# Replacements in a nanobody against a Streptomyces ABM domain-containing protein

The target was an ABM domain-containing protein from *Streptomyces*: MAEKFVQIIAFETDRIDEMRTLATDIDRRFGGMQHGPTYQAVLKDKSKDDRYYEVLEFASLEAAGRSRHDPGARAFAERMAALCTSPPSFIECDLLESSRPS

The starting nanobody, numbered sequentially rather than by an antibody scheme, was: QVQLVESGGGLVQAGGSLRLSCAASGRTDSIAVMGWYRQAPGKQRELVAAIYTDGTTKYGDFVKGRFTISRGNAKNTVYLQMNSLSVEDTAVYYCAALRASLFYINSRNPNFYSYWGQGTQVTVSS

Backbone model:
Amino acid sequence: MAEKFVQIIAFETDRIDEMRTLATDIDRRFGGMQHGPTYQAVLKDKSKDDRYYEVLEFASLEAAGRSRHDPGARAFAERMAALCTSPPSFIECDLLESSRPS
Amino acid sequence: QVQLVESGGGLVQAGGSLRLSCAASGRTDSIAVMGWYRQAPGKQRELVAAIYTDGTTKYGDFVKGRFTISRGNAKNTVYLQMNSLSVEDTAVYYCAALRASLFYINSRNPNFYSYWGQGTQVTVSS
């Protein structure tokens, strides 16, 4: 089975409201990525002030690699980093297993 | 909770025109993009047109200037003017709405749209 790729971005910001419109602005200006994420979640760490996690799932490591070179993704990363109180950190994972009870 | 209701579909001759309407109701304040998708039998849904709250528009490559998306004065209604229709435009057309997100959205990927209408059939006869 081909394994999906997951990237977790840990970041800290006291300007989360300014980030709220960034994704829409990037999508408007640059369009969607052809090999972009297939799933996303944004999490607030309940135990640490101003700490957040973004979970991005890609169809493959190759798709994630292509998306990294997308001009919109680069613009987002630059503007996001400017809103953070420290550089974001990145955690790359293979998706070993997932399920959605229904 | 957003409801989307399409109208205006039907049968039309090749070369003809149709105007589709989509009325949104409910909690629409968090909607960043409204748009139209279409799906022909055996094919994946594909973007026809999208309109942002600031009035910016985008179109699928196959549109080639033939269709125009617009927003009504009340802002809860979106229109798709479809001109120069051909048999290849035959499909079910769906109204869709995309909620604002903190990070990544993709208005060209149907998986990012949270709300969908029931669809309206457009059939173009040769």
């Amino acid at each position: 089975m081909a394994e999906k790729f997951v990237q977790i971005i840990a970041f800290e910001t006291d300007r989360i409201d300014e980030m709220r419109t960034l994704a829409t602005d990037i999508d408007r200006r640059f369009g969607g990525m052809q090999h972009g994420p297939t799933y996303q979640a944004v999490l607030k760490d309940k135990s640490k002030d101003d700490r957040y996690y973004e979970v991005l799932e890609f169809a493959s490591l190759e798709a994630a690699g292509r998306s990294r070179h997308d001009p919109g993704a680069r613009a987002f990363a630059e503007r996001m980093a400017a809103l953070c109180t420290s550089p974001p950190s990145f955690i790359e994972c293979d998706l070993l297993e997932s399920s959605r009870p229904s | 909770q957003v409801q989307l209701v399409e109208s205006g579909g039907g049968l039309v001759q090749a070369g003809g025109s149709l105007r589709l309407s989509c009325a949104a109701s409910g909690r629409t304040d968090s909607i960043a993009v409204m748009g139209w998708y279409r799906q022909a039998p055996g094919k994946q849904r594909e973007l026809v047109a999208a309109i942002y709250t600031d009035g910016t528009t985008k179109y699928g490559d196959f549109v080639k200037g033939r269709f125009t998306i617009s927003r009504g004065n009340a802002k809860n209604t979106v229109y798709l003017q479809m001109n120069s229709l051909s048999v290849e435009d035959t499909a079910v057309y769906y109204c869709a709405a995309l909620r604002a997100s903190l990070f990544y959205i993709n208005s060209r990927n149907p998986n990012f749209y949270s709300y969908w209408g029931q669809g309206t059939q457009v059939t173009v006869s040769s």

However plausible, all structures and binding effects here were computed, not measured.

## S101→Y

Binder S101, in the CDR3 loop, hydrogen-bonded to target Q40. Its replacement by tyrosine enhanced predicted binding and was kept. Y101 rested against Q40 instead, suggesting that a broad ring offered more than the small hydroxyl had.

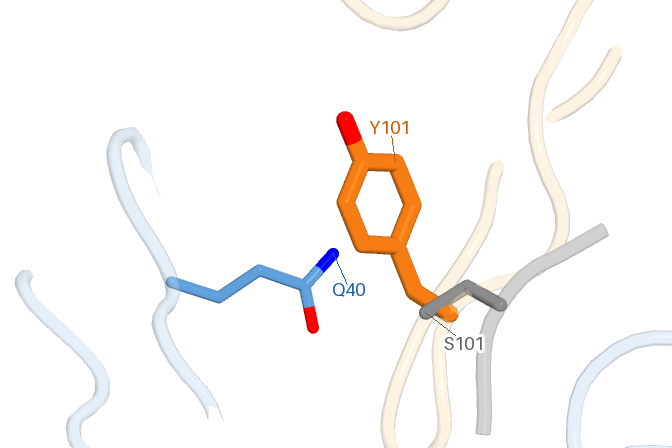
S101→Y beside target Q40, with the old side chain gray, the new one orange and the target blue. Throughout, dashed lines are the polar contacts of just the one model drawn; some don't hold up in repeat predictions, and the text doesn't count them.

## Y104→N

Binder Y104 touched target M33, G36 and P37, and its backbone hydrogen-bonded to Q40. Once asparagine was in its place, predicted affinity was higher, and N104 was carried forward. It kept the M33 contact and backbone bond, reached target F76 and hydrogen-bonded to the backbone of target G72. That added bond may have outweighed some lost packing by binder F103 and I105.

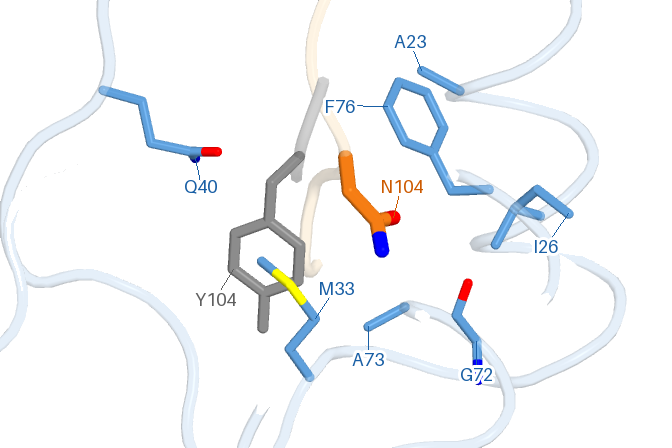
Y104→N among target M33, Q40, G72 and F76.

## I31→E

Binder I31, in CDR1, had no stable contact with the target. Glutamate here was flagged for a large predicted loss of affinity and was dropped. E31 found no partner either, while binder L102 left target I16, R20 and V42. The effect may therefore have been indirect, through the seating of CDR3.

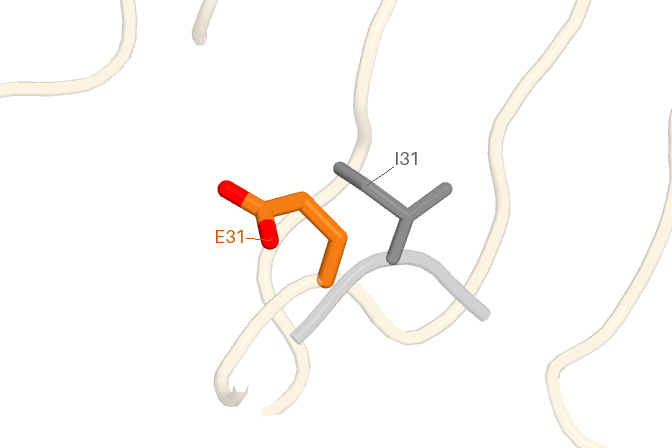
I31→E, with no target residue near enough to draw.

## A100→W

Binder A100, in CDR3, lay against target R20. Tryptophan greatly diminished predicted binding, so alanine stayed. The mutant could not be placed reliably on the target; possibly the indole ring was too large for the space.

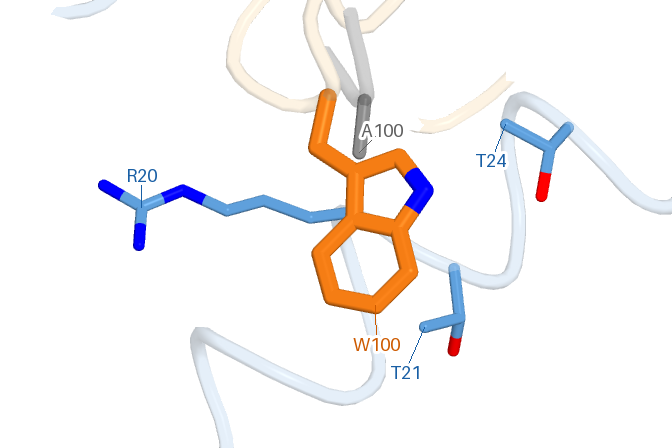
A100→W near target R20, T21 and T24.

## I31→E, V33→I and L102→G

Binder I31 and V33 lacked stable target contacts, whereas L102 touched target I16, M19, R20 and V42. With glutamate, isoleucine and glycine in these respective positions, predicted affinity was much higher. This mutant, which retained Y101 and N104, became the best design so far.

E31 now lay against target R20, although near the like charge of target D17, and I33 took over from binder A32 against target T24. G102 only grazed the surface. Target R20 gained a salt bridge with binder D29 and a hydrogen bond with the backbone of binder R99, while binder Y101 reached target I16.

Removing the leucine side chain may have let both loops settle differently, but no single replacement could be credited. I31→E, unfavorable alone, evidently could belong to a favorable combination.

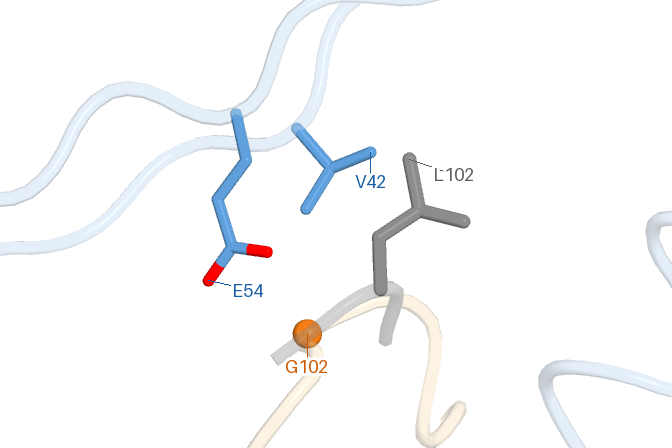
L102→G near target V42 and E54, with the old binder laid onto the new pose.

## F103→Y

Binder F103 sat among target I9, F11, M19, E54, F76 and M80, with its backbone hydrogen-bonded to E54. The prediction flagged tyrosine as an affinity loss, and it was not kept. Y103 touched only target E54, A73 and F76. Its hydroxyl probably suited this largely nonpolar pocket poorly, since burying a polar group costs its bonds to water.

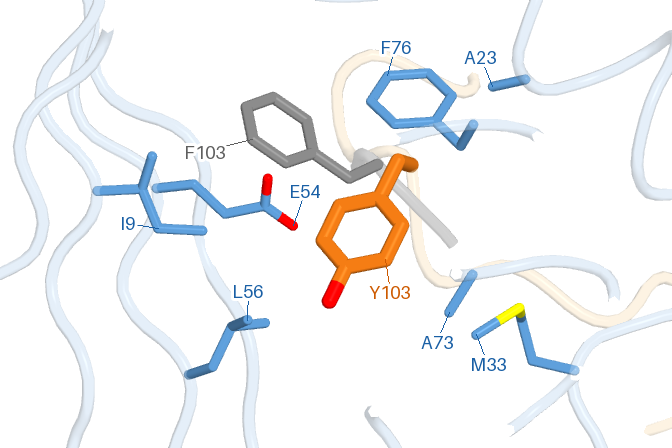
F103→Y among target I9, E54, A73 and F76.

## Y101→D

Binder Y101 lay against target I16, R20 and V42 and hydrogen-bonded to R20. When aspartate was examined here, modelled binding was greatly diminished, and tyrosine stayed. D101 made only a backbone hydrogen bond to R20, the binder shifted, and CDR1 lost contacts with target R20 and T24. A charge complementary to arginine apparently could not substitute for the ring.

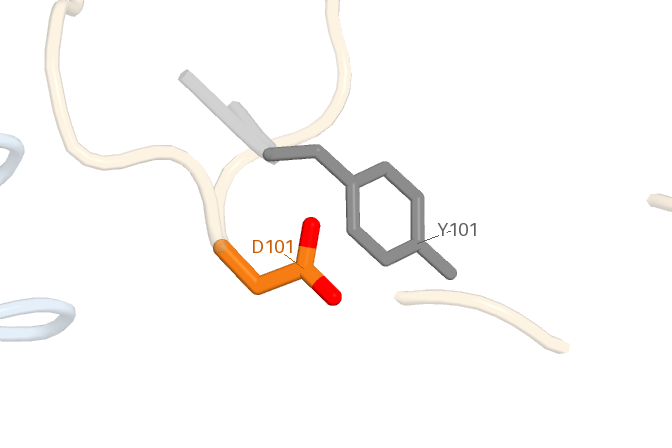
Y101→D, with the old binder laid onto the new pose and no target residue near enough to draw.

## Y101→V

The same binder tyrosine, spanning target I16, R20 and V42, was next changed to valine. Once valine was present, expected affinity was much lower, and the mutant was set aside. V101 had no stable target contact, and binder D29, E31 and R99 lost interactions with target R20. Taken with serine and aspartate, this suggested that the position needed the reach of a large ring.

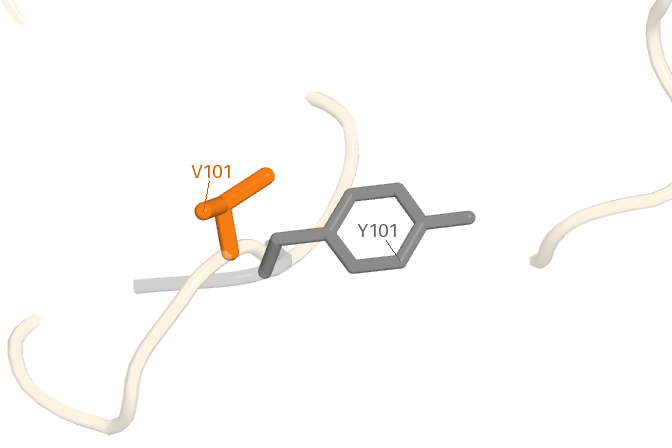
Y101→V, with the old binder superimposed on the new pose and no target residue within drawing range.

## R99→E

Binder R99, in CDR3, hydrogen-bonded through its backbone to target R20, bringing two positive charges close. Glutamate drew a flag for a large predicted affinity loss and was dropped. E99 made no lasting contact, binder D29 and E31 left R20, and binder Y101 left target I16. Another acid near D29 and E31 may have unsettled the arrangement around R20.

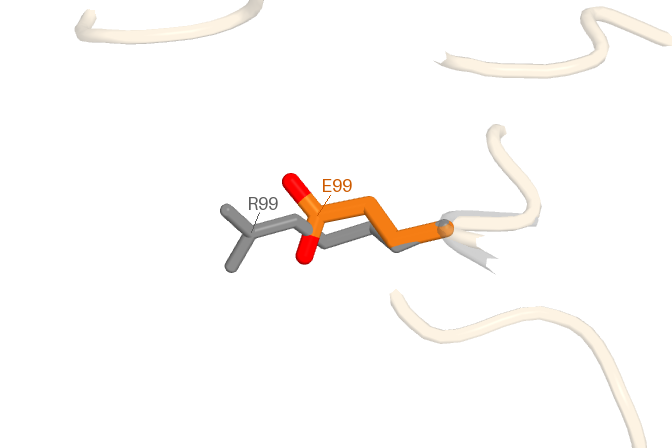
R99→E, with the old binder laid onto the new pose and no target residue close enough to show.

## Y52→E, T56→E and F103→Y

In CDR2, binder Y52 touched target T24, D27 and R28, and binder T56 touched R28; in CDR3, F103 filled the nonpolar pocket. Together, the three replacements greatly diminished predicted binding, and none was kept. No dependable model of the complex emerged, so contacts could not apportion the loss, although F103→Y had already been unfavorable alone.

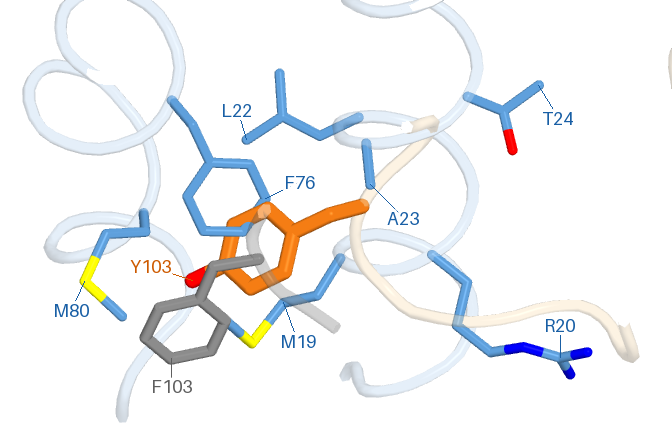
F103→Y near target M19, F76 and M80, with the mutant laid onto the earlier design's pose.

## E31→D, A100→Q and N104→G

Binder E31 touched target R20, binder A100 grazed target R20, A23 and T24, and binder N104 touched target M33. With all three replaced, computed affinity was much lower, and the best design so far stood. The mutant's position on the target was uncertain. Shorter reach at 31, crowding at 100 and added flexibility at 104 were possible causes that could not be separated.

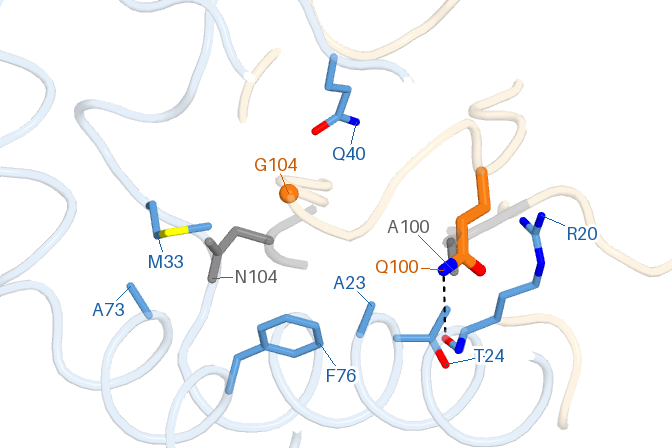
N104→G and A100→Q near target R20, T24, M33 and F76.

## Y52→E

Binder Y52 covered target T24, D27 and R28 and hydrogen-bonded to D27. Glutamate alone was flagged for a large drop in predicted affinity and was rejected. E52 formed a salt bridge with R28 but sat close to the negative D27. Repulsion and the loss of the ring's contacts probably outweighed the new ion pair.

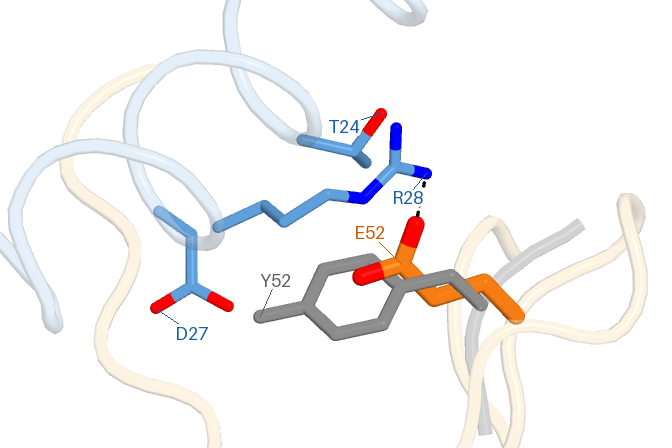
Y52→E beside target T24, D27 and R28.

## E31→L

Binder E31 lay against target R20 and near the like charge of target D17. Leucine diminished modelled binding, so glutamate stayed. L31 scarcely reached R20, and binder D29 lost its salt bridge to that residue, although hydrogen bonds appeared elsewhere. In this background, glutamate seemed to help hold CDR1 against R20.

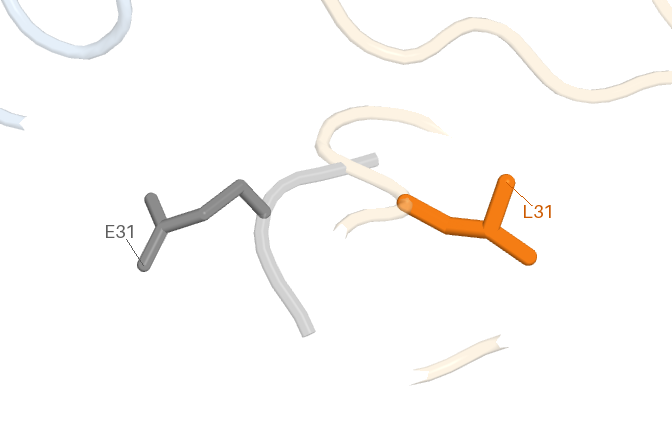
E31→L, with the old binder superimposed on the new pose and no target residue near enough to draw.

## D54→N

Binder D54, in CDR2, formed a salt bridge with target R28. Once asparagine was in the sequence, predicted affinity was much lower, and D54 was retained. N54 only brushed R28. Because the two side chains are nearly the same size, the missing charge was the likely cause.

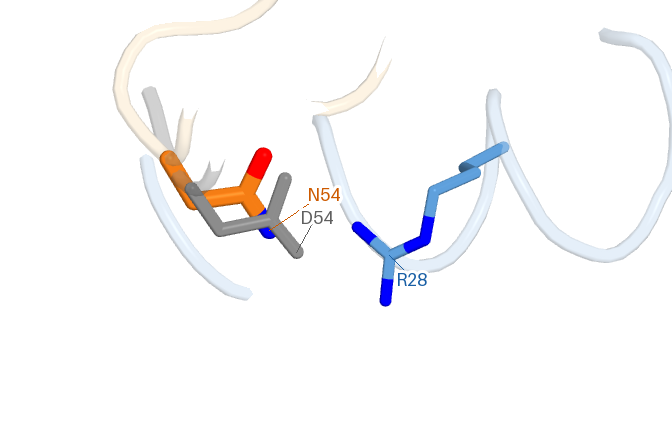
D54→N beside target R28.

## R99→Y

Binder R99, with its backbone bond to the similarly charged target R20, was changed to tyrosine. The prediction flagged an affinity loss, and arginine stayed. Y99 preserved the backbone bond, but binder D29 lost its salt bridge to R20, and binder E31 traded packing there for a backbone hydrogen bond. As the glutamate mutant also suggested, R99 may have helped position the acidic CDR1 residues.

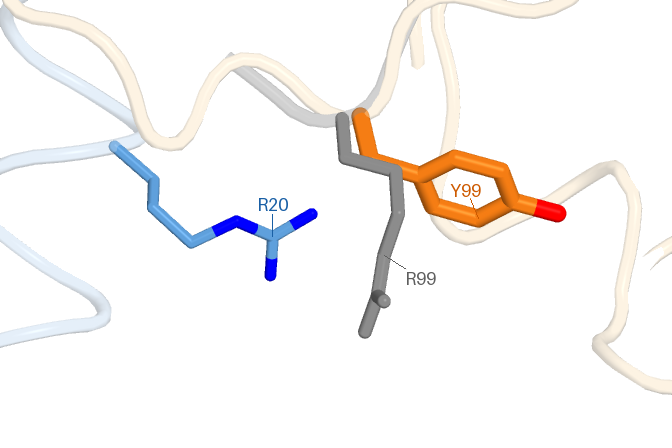
R99→Y beside target R20.

## G102→Y

Binder G102 made only glancing contact with target A23, V42 and E54. Tyrosine greatly diminished predicted binding and was not kept. No reliable bound arrangement was found. The ring may have had no room, or the loop may have needed a backbone shape that glycine adopts most easily.

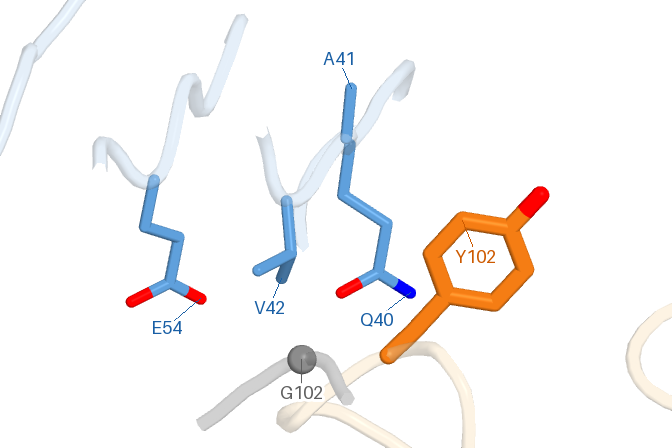
G102→Y near target Q40, A41, V42 and E54.

## The design with I31→E, V33→I, S101→Y, L102→G and Y104→N

The best design overall carried these five replacements and was predicted to bind far better than the starting nanobody.

Its sequence was: QVQLVESGGGLVQAGGSLRLSCAASGRTDSEAIMGWYRQAPGKQRELVAAIYTDGTTKYGDFVKGRFTISRGNAKNTVYLQMNSLSVEDTAVYYCAALRAYGFNINSRNPNFYSYWGQGTQVTVSS

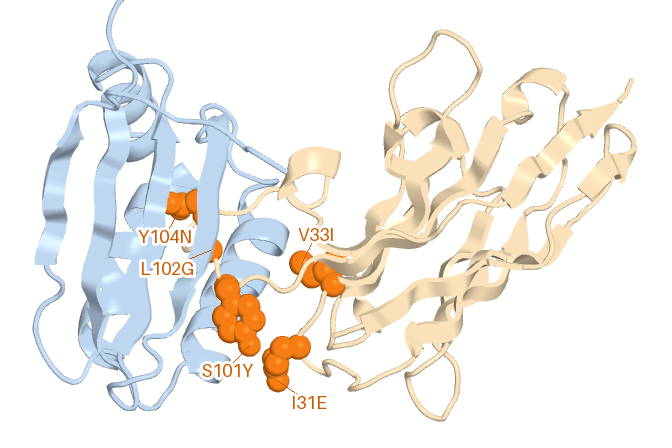
The whole final complex, with the target pale blue, the binder pale orange and side chains that differ from the start as orange spheres.

## What the predictions favored against this target

In binder CDR3, the predictions favored two aromatic residues with a glycine between them. Y101 spanned target I16, R20 and V42, and F103 filled the pocket lined by target I9, F11, M19, F76 and M80. Position 100 did best small, and asparagine was preferred to tyrosine at 104, beside target M33. G102 and binder I33 arrived within a combination, so their individual benefits remained uncertain.

Two target arginines organized the polar contacts. R20 was best met by binder D29, E31 and R99, with E31 favored only alongside I33 and G102. R28 called for a negative charge at binder 54 and a tyrosine at 52, which also hydrogen-bonded to target D27. Binder I105, N106 and S107 added contacts around target D27, G32 and M33 but, like D29, were never varied.

The predictions argued against bulky rings at binder 100 or 102, short side chains at 101, a hydroxyl on the ring at 103, and removal of the charge at 54 or 99. They also disfavored acids at binder 52, 99 and 101, even though each position lay beside a target arginine.